The nanobody in this study covers a patch of a Streptomyces helix-turn-helix domain-containing protein where two helices lie beside a loop. The patch mixes aromatic and aliphatic side chains with acidic and other polar ones. All structures and binding effects described here come from computation, not from measurement.

The target sequence, which may be one domain of the full protein: MAIASLSPAGPVDDLVTIDEALAFLDQSGHGVSKTTLNRWIARHHIAVTRRGRKNRVSMSDLLIAQRDEMDRMTAG

The starting nanobody: QVQLQESGGGLVQAGGSLRLSCAASGNISSLKIMGWYRQAPGKEREFVAAILRSGITNYADSVKGRFTISRDNAKNTVYLQMNSLKPEDTAVYYCASILDGYWGQGTQVTVSS

Predicted structure:
């Protein structure tokens, strides 16, 4: 039992295109290249969902990956 | 088409607080990333804070720890709680849908010393 309800898999409300993800990250002043972002998607096994005419990923998964990548770079 | 309307601006003494609201109306189903920007006289518009529909937030370094962005998806409203205000925070504050290009008309915040 969790604080939030247990639920079956549903749509991920924070799905964004690659360009949307790049734009959101750039707002923070910690923008990354499209090549780097795609590398993170592959390394962290982030699911790619096609919705409409574009591929989308979870922004929350990308932020977790970014944090983990920054930790790897500083931990050596 | 989306309409954004800010409210809650005003005059406040340094150290004080204000809460801005941004009500969205129209075809709002696509509003994934909402944010606040500000523009002081003679300066370029600058990013303040952003929030995803999921509630994940991002802040400019100059406001971290003092400002809090939140959203109520059921009311289609985004808020900016501004605490510990400084004269440097004086600006017109704009609500925006970051990736869809919708902007509000702006609300003036003036912080007196």
């Amino acid at each position: 039992m969790a604080i939030a309800s247990l639920s079956p898999a549903g749509p991920v409300d924070d799905l964004v295109t690659i360009d949307e993800a790049l734009a959101f990250l750039d707002q923070s002043g910690h923008g990354v290249s499209k090549t780097t972002l795609n590398r993170w998607i592959a390394r962290h096994h982030i699911a790619v969902t096609r919705r409409g005419r574009k591929n989308r990923v979870s922004m929350s998964d990308l932020l977790i990956a970014q944090r983990d990548e920054m930790d790897r770079m500083t931990a050596g | 088409q989306v309409q954004l309307q800010e409210s809650g601006g005003g005059l406040v003494q340094a150290g004080g607080s204000l809460r801005l609201s941004c009500a969205a109306s129209g075809n709002i189903s696509s509003l994934k990333i909402m944010g606040w920007y500000r523009q002081a006289p003679g300066k370029e518009r600058e990013f303040v804070a952003a929030i995803l529909r999921s509630g994940i937030t991002n802040y400019a370094d100059s406001v971290k720890g003092r400002f809090t962005i939140s959203r109520d998806n059921a009311k289609n409203t985004v808020y900016l709680q501004m605490n510990s205000l400084k004269p440097e925070d004086t600006a017109v504050y704009y609500c925006a849908s970051i990736l869809d290009g919708y902007w509000g008309q702006g609300t003036q915040v003036t912080v007196s010393s």

Residues are numbered sequentially along each chain, with no antibody numbering scheme. At the start, the binder's I33, A50, L52 and N58 gather around target F24, while K32, I56 and L99 touch the surrounding surface. Framework residues Y37 and F47 meet target Q27. Each mutant is made from the baseline, the best design so far, and replaces it only if predicted binding is stronger.

## Mutant 1: L99R

L99R, in CDR3, weakens predicted binding. The leucine rests against target E20 and A23. Arginine might seem a natural partner for the glutamate, but the mutant cannot be placed on the target with confidence. A compact nonpolar side chain may suit this helix surface better than a long, charged one.

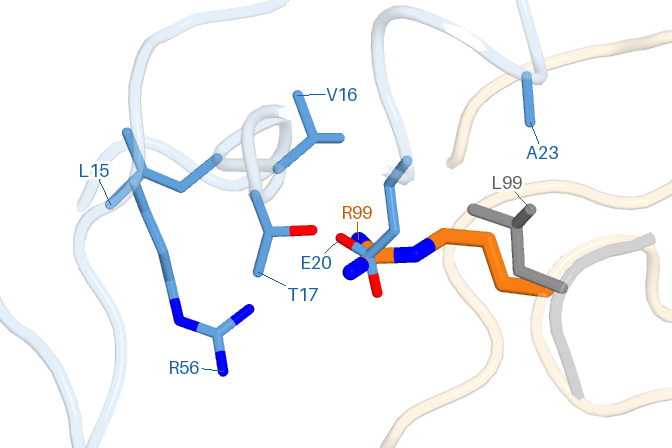
L99R laid onto the baseline pose near target E20 and A23, with the old side chain gray, the new one orange and target residues blue. These views use one predicted model apiece and draw its polar contacts as dashes; the description keeps to bonds found in a majority of the models.

## Mutant 2: I33L

With I33L, in CDR1, predicted binding is about the same. Both isomers lie against target F24. The pose shifts, so that binder K32 gains contact with target D14 while binder L52 loses F24, and these changes may offset each other. The baseline keeps I33.

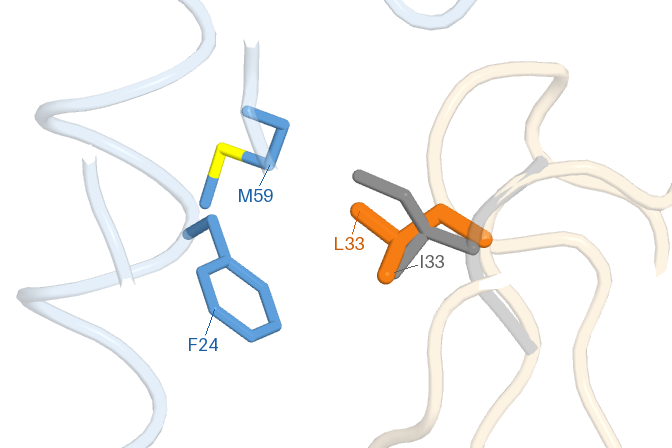
I33L beside target F24 and M59, with the old binder laid onto the new pose.

## Mutant 3: K32N

Predicted binding is stronger with K32N, in CDR1. The lysine donates a hydrogen bond to the backbone of target L15, but also holds its positive charge near target R56. Asparagine gives up that bond and instead lies against target E20 and hydrogen-bonds to it. Relief of repulsion and the new polar contact could both contribute. K32N enters the baseline.

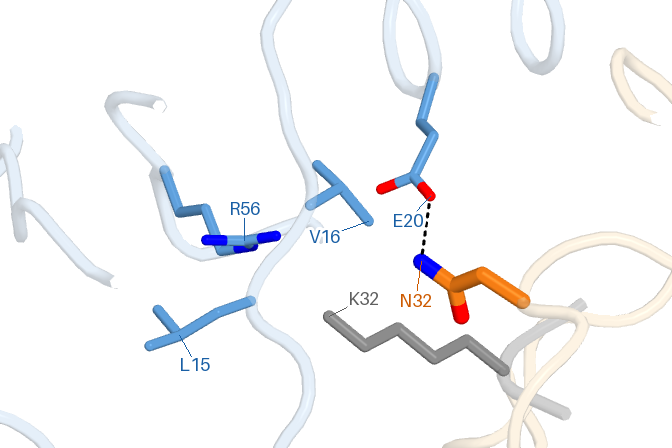
K32N among target L15, V16, E20 and R56.

## Mutant 4: L52F

L52F, in CDR2, makes predicted binding much weaker. The leucine sits against target F24 and M59, a hydrophobic pair that should welcome an aromatic ring, yet no reliable pose emerges. Perhaps the rigid ring is hard to accommodate with the binder's other side chains as they stand.

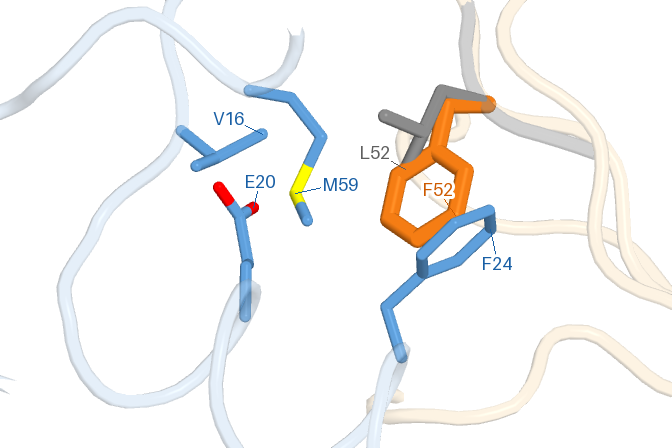
L52F laid onto the baseline pose near target V16, E20, F24 and M59.

## Mutant 5: S54L

Predicted binding is far weaker for S54L, also in CDR2. The small, polar serine lies against D14 in the target's loop. Leucine would bring a bulky hydrocarbon up to that carboxylate, a likely mismatch of both size and polarity, and the complex has no dependable model.

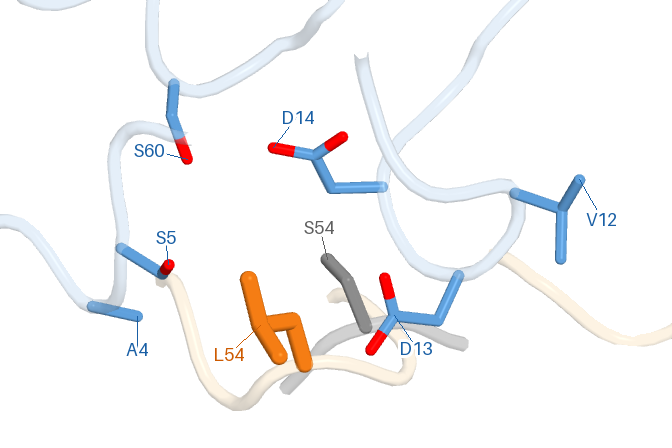
S54L near target V12, D13, D14 and S60.

## Mutant 6: R53W

The CDR2 mutation R53W gives weaker predicted binding. Binder R53 is close to target R51, so removing its charge looks helpful on paper. With tryptophan, however, the pose becomes uncertain, and the one known contact does not explain the loss.

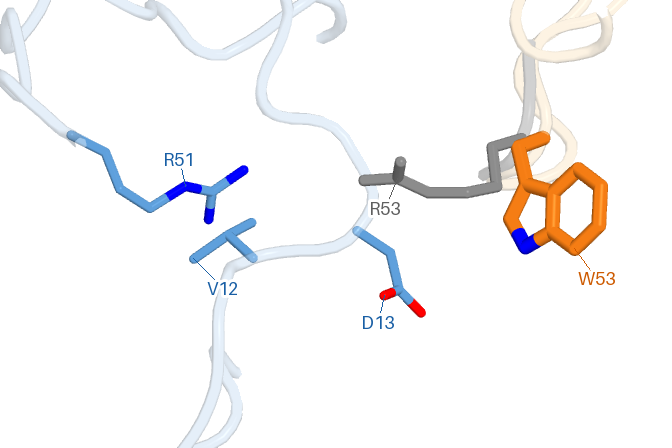
R53W near target V12, D13 and R51.

## Mutant 7: S54K

With S54K, predicted binding is much weaker. Lysine could in principle form a salt bridge with target D14, the serine's neighbor, but no trustworthy pose is found. Since both a nonpolar and a positive replacement fare badly, size may matter more here than charge.

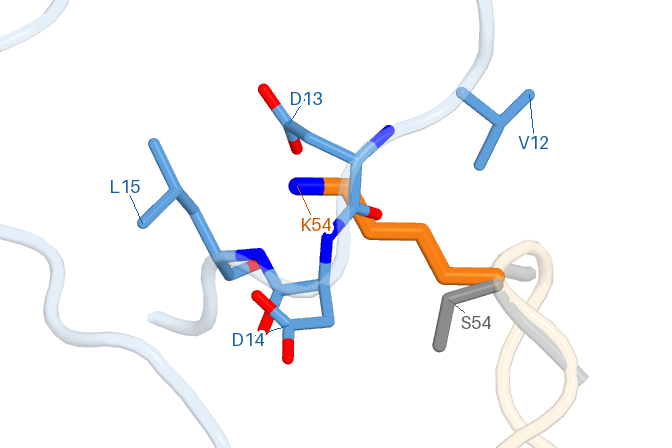
S54K laid onto the baseline pose along target V12, D13, D14 and L15.

## Mutant 8: R53M

R53M lowers the predicted binding strength. Methionine is long and flexible like arginine, without the charge that faces target R51, but it too leaves the binder's placement unresolved. The bulk of tryptophan is therefore unlikely to be the whole problem at this position.

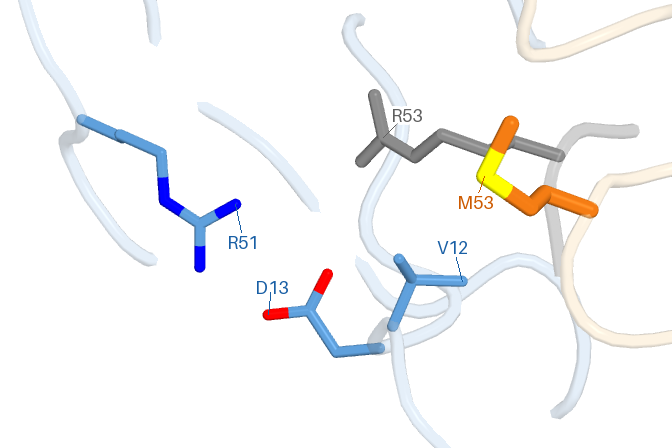
R53M with target V12, D13 and R51.

## Mutant 9: L52V

Shortening the side chain with L52V weakens predicted binding. Valine touches target D14 in place of F24 and M59, and the pose shifts. Binder N32 picks up target D14, I33 reaches M59, and S54 hydrogen-bonds to S60. In exchange, N32 and I33 both leave target E20, and the N32 hydrogen bond goes with them. Position 52 seems to need enough reach to hold the hydrophobic pair.

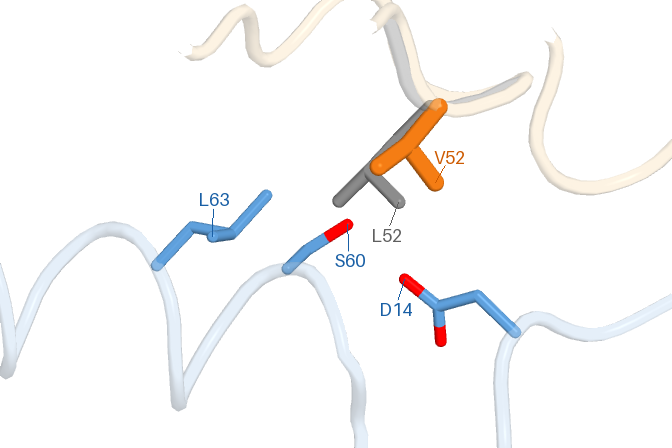
L52V near target D14, S60 and L63, with the old binder laid onto the new pose.

## Mutant 10: S54T

Predicted binding falls sharply with S54T. Threonine keeps the hydroxyl and adds only a methyl group, yet the serine's contact with target D14 gives way to an uncertain pose. Either space is very tight, or the CDR2 turn takes a shape that disfavors a branch so near the backbone.

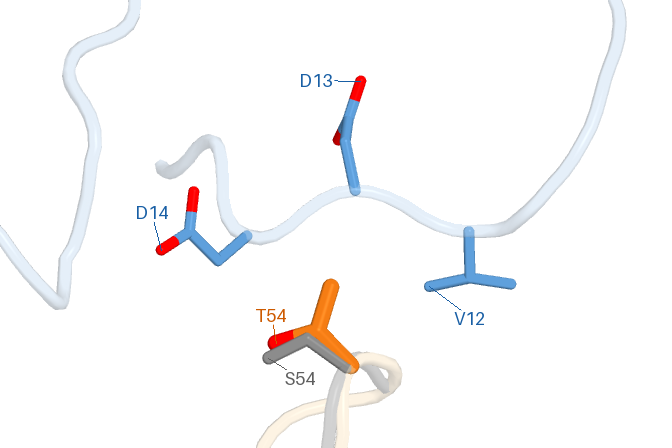
S54T laid onto the baseline pose beside target V12, D13 and D14.

## Mutant 11: N58W

N58W, at the end of CDR2, is predicted to bind much more weakly. In the baseline, the asparagine lies against target F24 and makes hydrogen bonds to the F24 backbone and to target S28. Tryptophan cannot reproduce the amide's bonding pattern and needs far more room, which may be why no convincing pose is obtained.

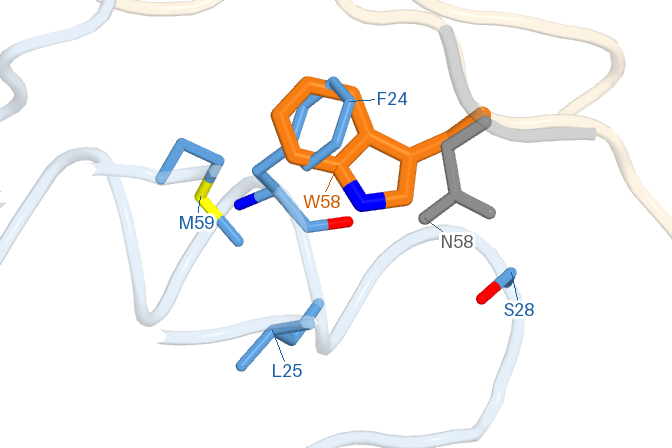
N58W laid onto the baseline pose near target F24, L25, S28 and M59.

## Mutant 12: I56N

For I56N, in CDR2, predicted binding is weaker. The isoleucine now rests on target F24 and M59, whereas asparagine only grazes those two, S60 and L63. An amide is probably a poor substitute for a hydrocarbon on this largely nonpolar surface.

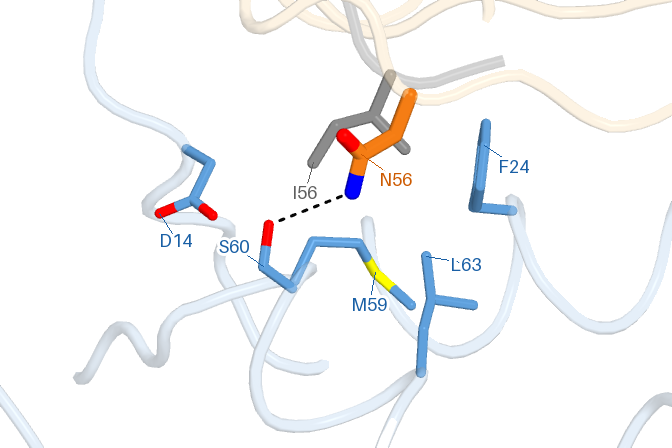
I56N among target D14, F24, M59, S60 and L63.

## Mutant 13: R53S

R53S also comes out weaker in predicted binding. Serine removes the like charge near target R51 but makes no lasting contact of its own. Large, flexible and small replacements all lose to arginine. It may benefit from the target's nearby acidic loop or support the shape of CDR2, though the contacts establish neither.

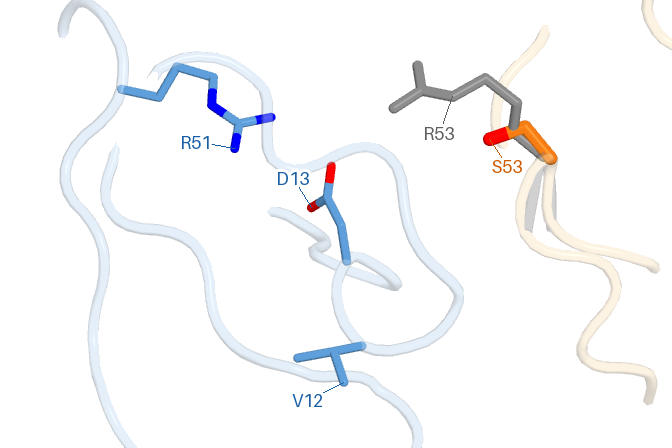
R53S in the vicinity of target V12, D13 and R51.

## Mutant 14: S54I

Much weaker predicted binding follows from S54I. Isoleucine combines the branching of threonine with the hydrophobic bulk of leucine, and again the pose is unreliable. Every replacement tried is larger than serine, which suggests that the place beside target D14 suits a very small side chain.

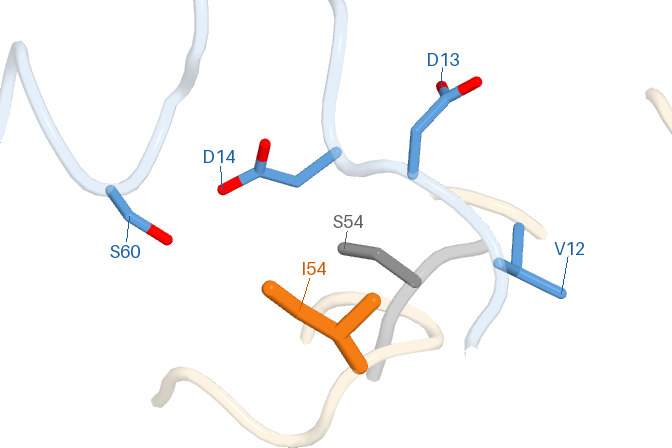
S54I near target V12, D13, D14 and S60.

## Mutant 15: L52Y

L52Y leaves predicted binding far weaker. The leucine's contacts with target F24 and M59 are replaced by no arrangement that can be trusted. Tyrosine may share phenylalanine's difficulty in fitting this baseline, and it adds a hydroxyl that would need a polar partner.

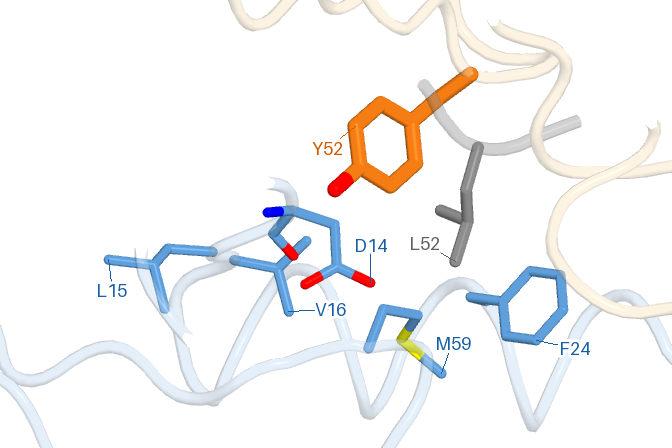
L52Y near target D14, L15, V16, F24 and M59.

## Mutant 16: I33L/L99P

The double mutant I33L/L99P has much stronger predicted binding. In CDR1, I33 touches target E20 and F24, while L33 touches A23 and F24. In CDR3, L99 touches target E20 and A23, while P99 touches D19 and E20. Leucine thus takes over the A23 contact as position 99 moves along the helix, and proline may also stiffen the short CDR3.

The gain comes despite lost contacts between binder A50 and target F24 and between binder I98 and target Q27, and a lost hydrogen bond from binder N58 to target S28. I33L alone was neutral, but that was before K32N, and L99P is never tested alone, so the credit belongs to the pair. Both join the baseline.

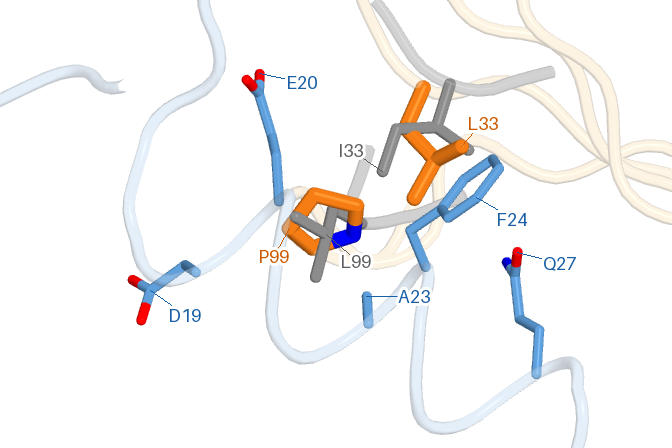
I33L/L99P along target D19, E20, A23, F24 and Q27.

## Mutant 17: L52F

On this baseline, L52F strengthens predicted binding. The leucine now contacts target V16 as well as F24 and M59. Phenylalanine keeps all three and extends to E20, plausibly covering the surface more completely.

The same mutation was strongly unfavorable in mutant 4, and the two backgrounds differ only by I33L/L99P. That pair may adjust the packing enough to admit the ring. A mutation's effect can therefore reverse when its surroundings change. L52F is carried forward.

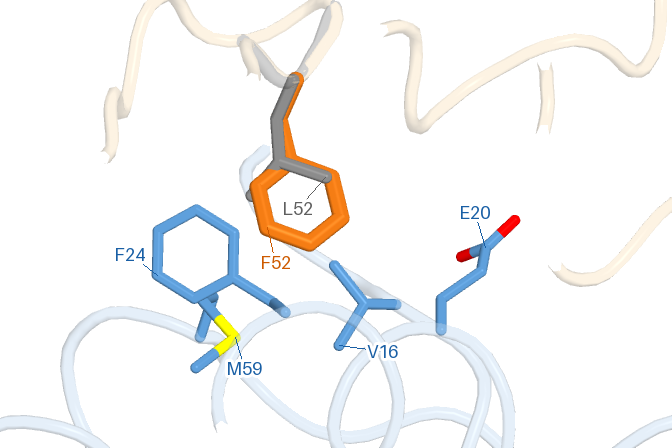
L52F among target V16, E20, F24 and M59.

## Mutant 18: T57S/I98W

Predicted binding is much weaker with T57S/I98W. In the baseline, T57 in CDR2 only brushes target F24, and I98 in CDR3 only brushes target Q27. The mutant has no well-defined pose. The large tryptophan could crowd the interface, or the loss of threonine's methyl could loosen CDR2, but the two effects cannot be separated.

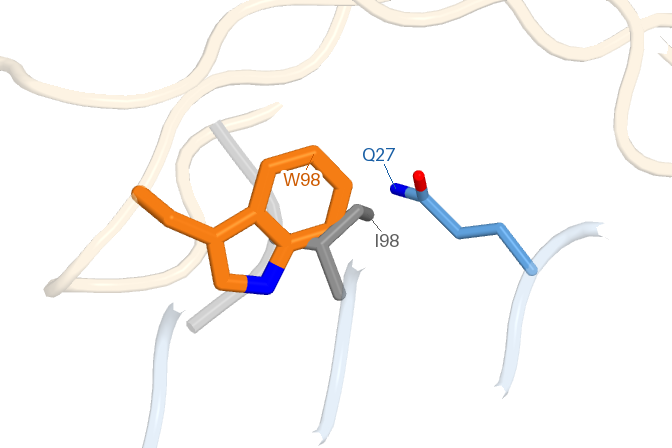
I98W, from the double mutant, laid onto the baseline pose near target Q27.

## What the target wants from a binder

The best design overall is mutant 17, K32N/I33L/L52F/L99P. Its predicted binding is much stronger than that of the starting nanobody, and its interface is modelled with confidence.

Its sequence: QVQLQESGGGLVQAGGSLRLSCAASGNISSLNLMGWYRQAPGKEREFVAAIFRSGITNYADSVKGRFTISRDNAKNTVYLQMNSLKPEDTAVYYCASIPDGYWGQGTQVTVSS

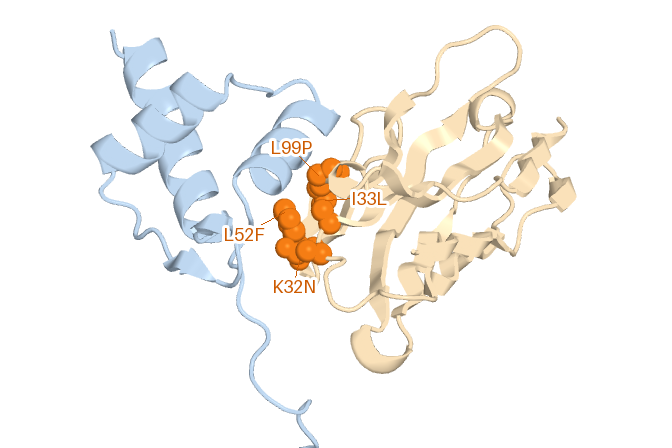
The whole final complex, with the target pale blue, the binder pale orange and the side chains that differ from the start as orange spheres.

The predictions favor a hydrophobic cluster centered on target F24. Binder L33, F52 and I56 all meet that ring, F52 and I56 also cover target M59, and F52 reaches V16 and E20. Position 56 does better nonpolar, and position 52 needs at least the reach of leucine, with phenylalanine preferred only once L33 and P99 are present.

Around this center, the models favor compact side chains. A neutral amide at binder position 32 hydrogen-bonds to target E20, and another at 58 bonds to the backbone of target F24. Serine at 54 fits beside target D14, and proline at 99, paired with L33, rests on target D19 and E20. Framework Y37 and F47, never varied, retain their hydrogen bond and packing with target Q27.

The predictions argue against enlarging S54, placing tryptophan at 58, combining T57S with I98W, or using valine or tyrosine at 52 in the background tested. They also disfavor lysine at 32 and arginine at 99, yet prefer arginine at 53 to every replacement tried, so nearby charges alone are a poor guide on this surface.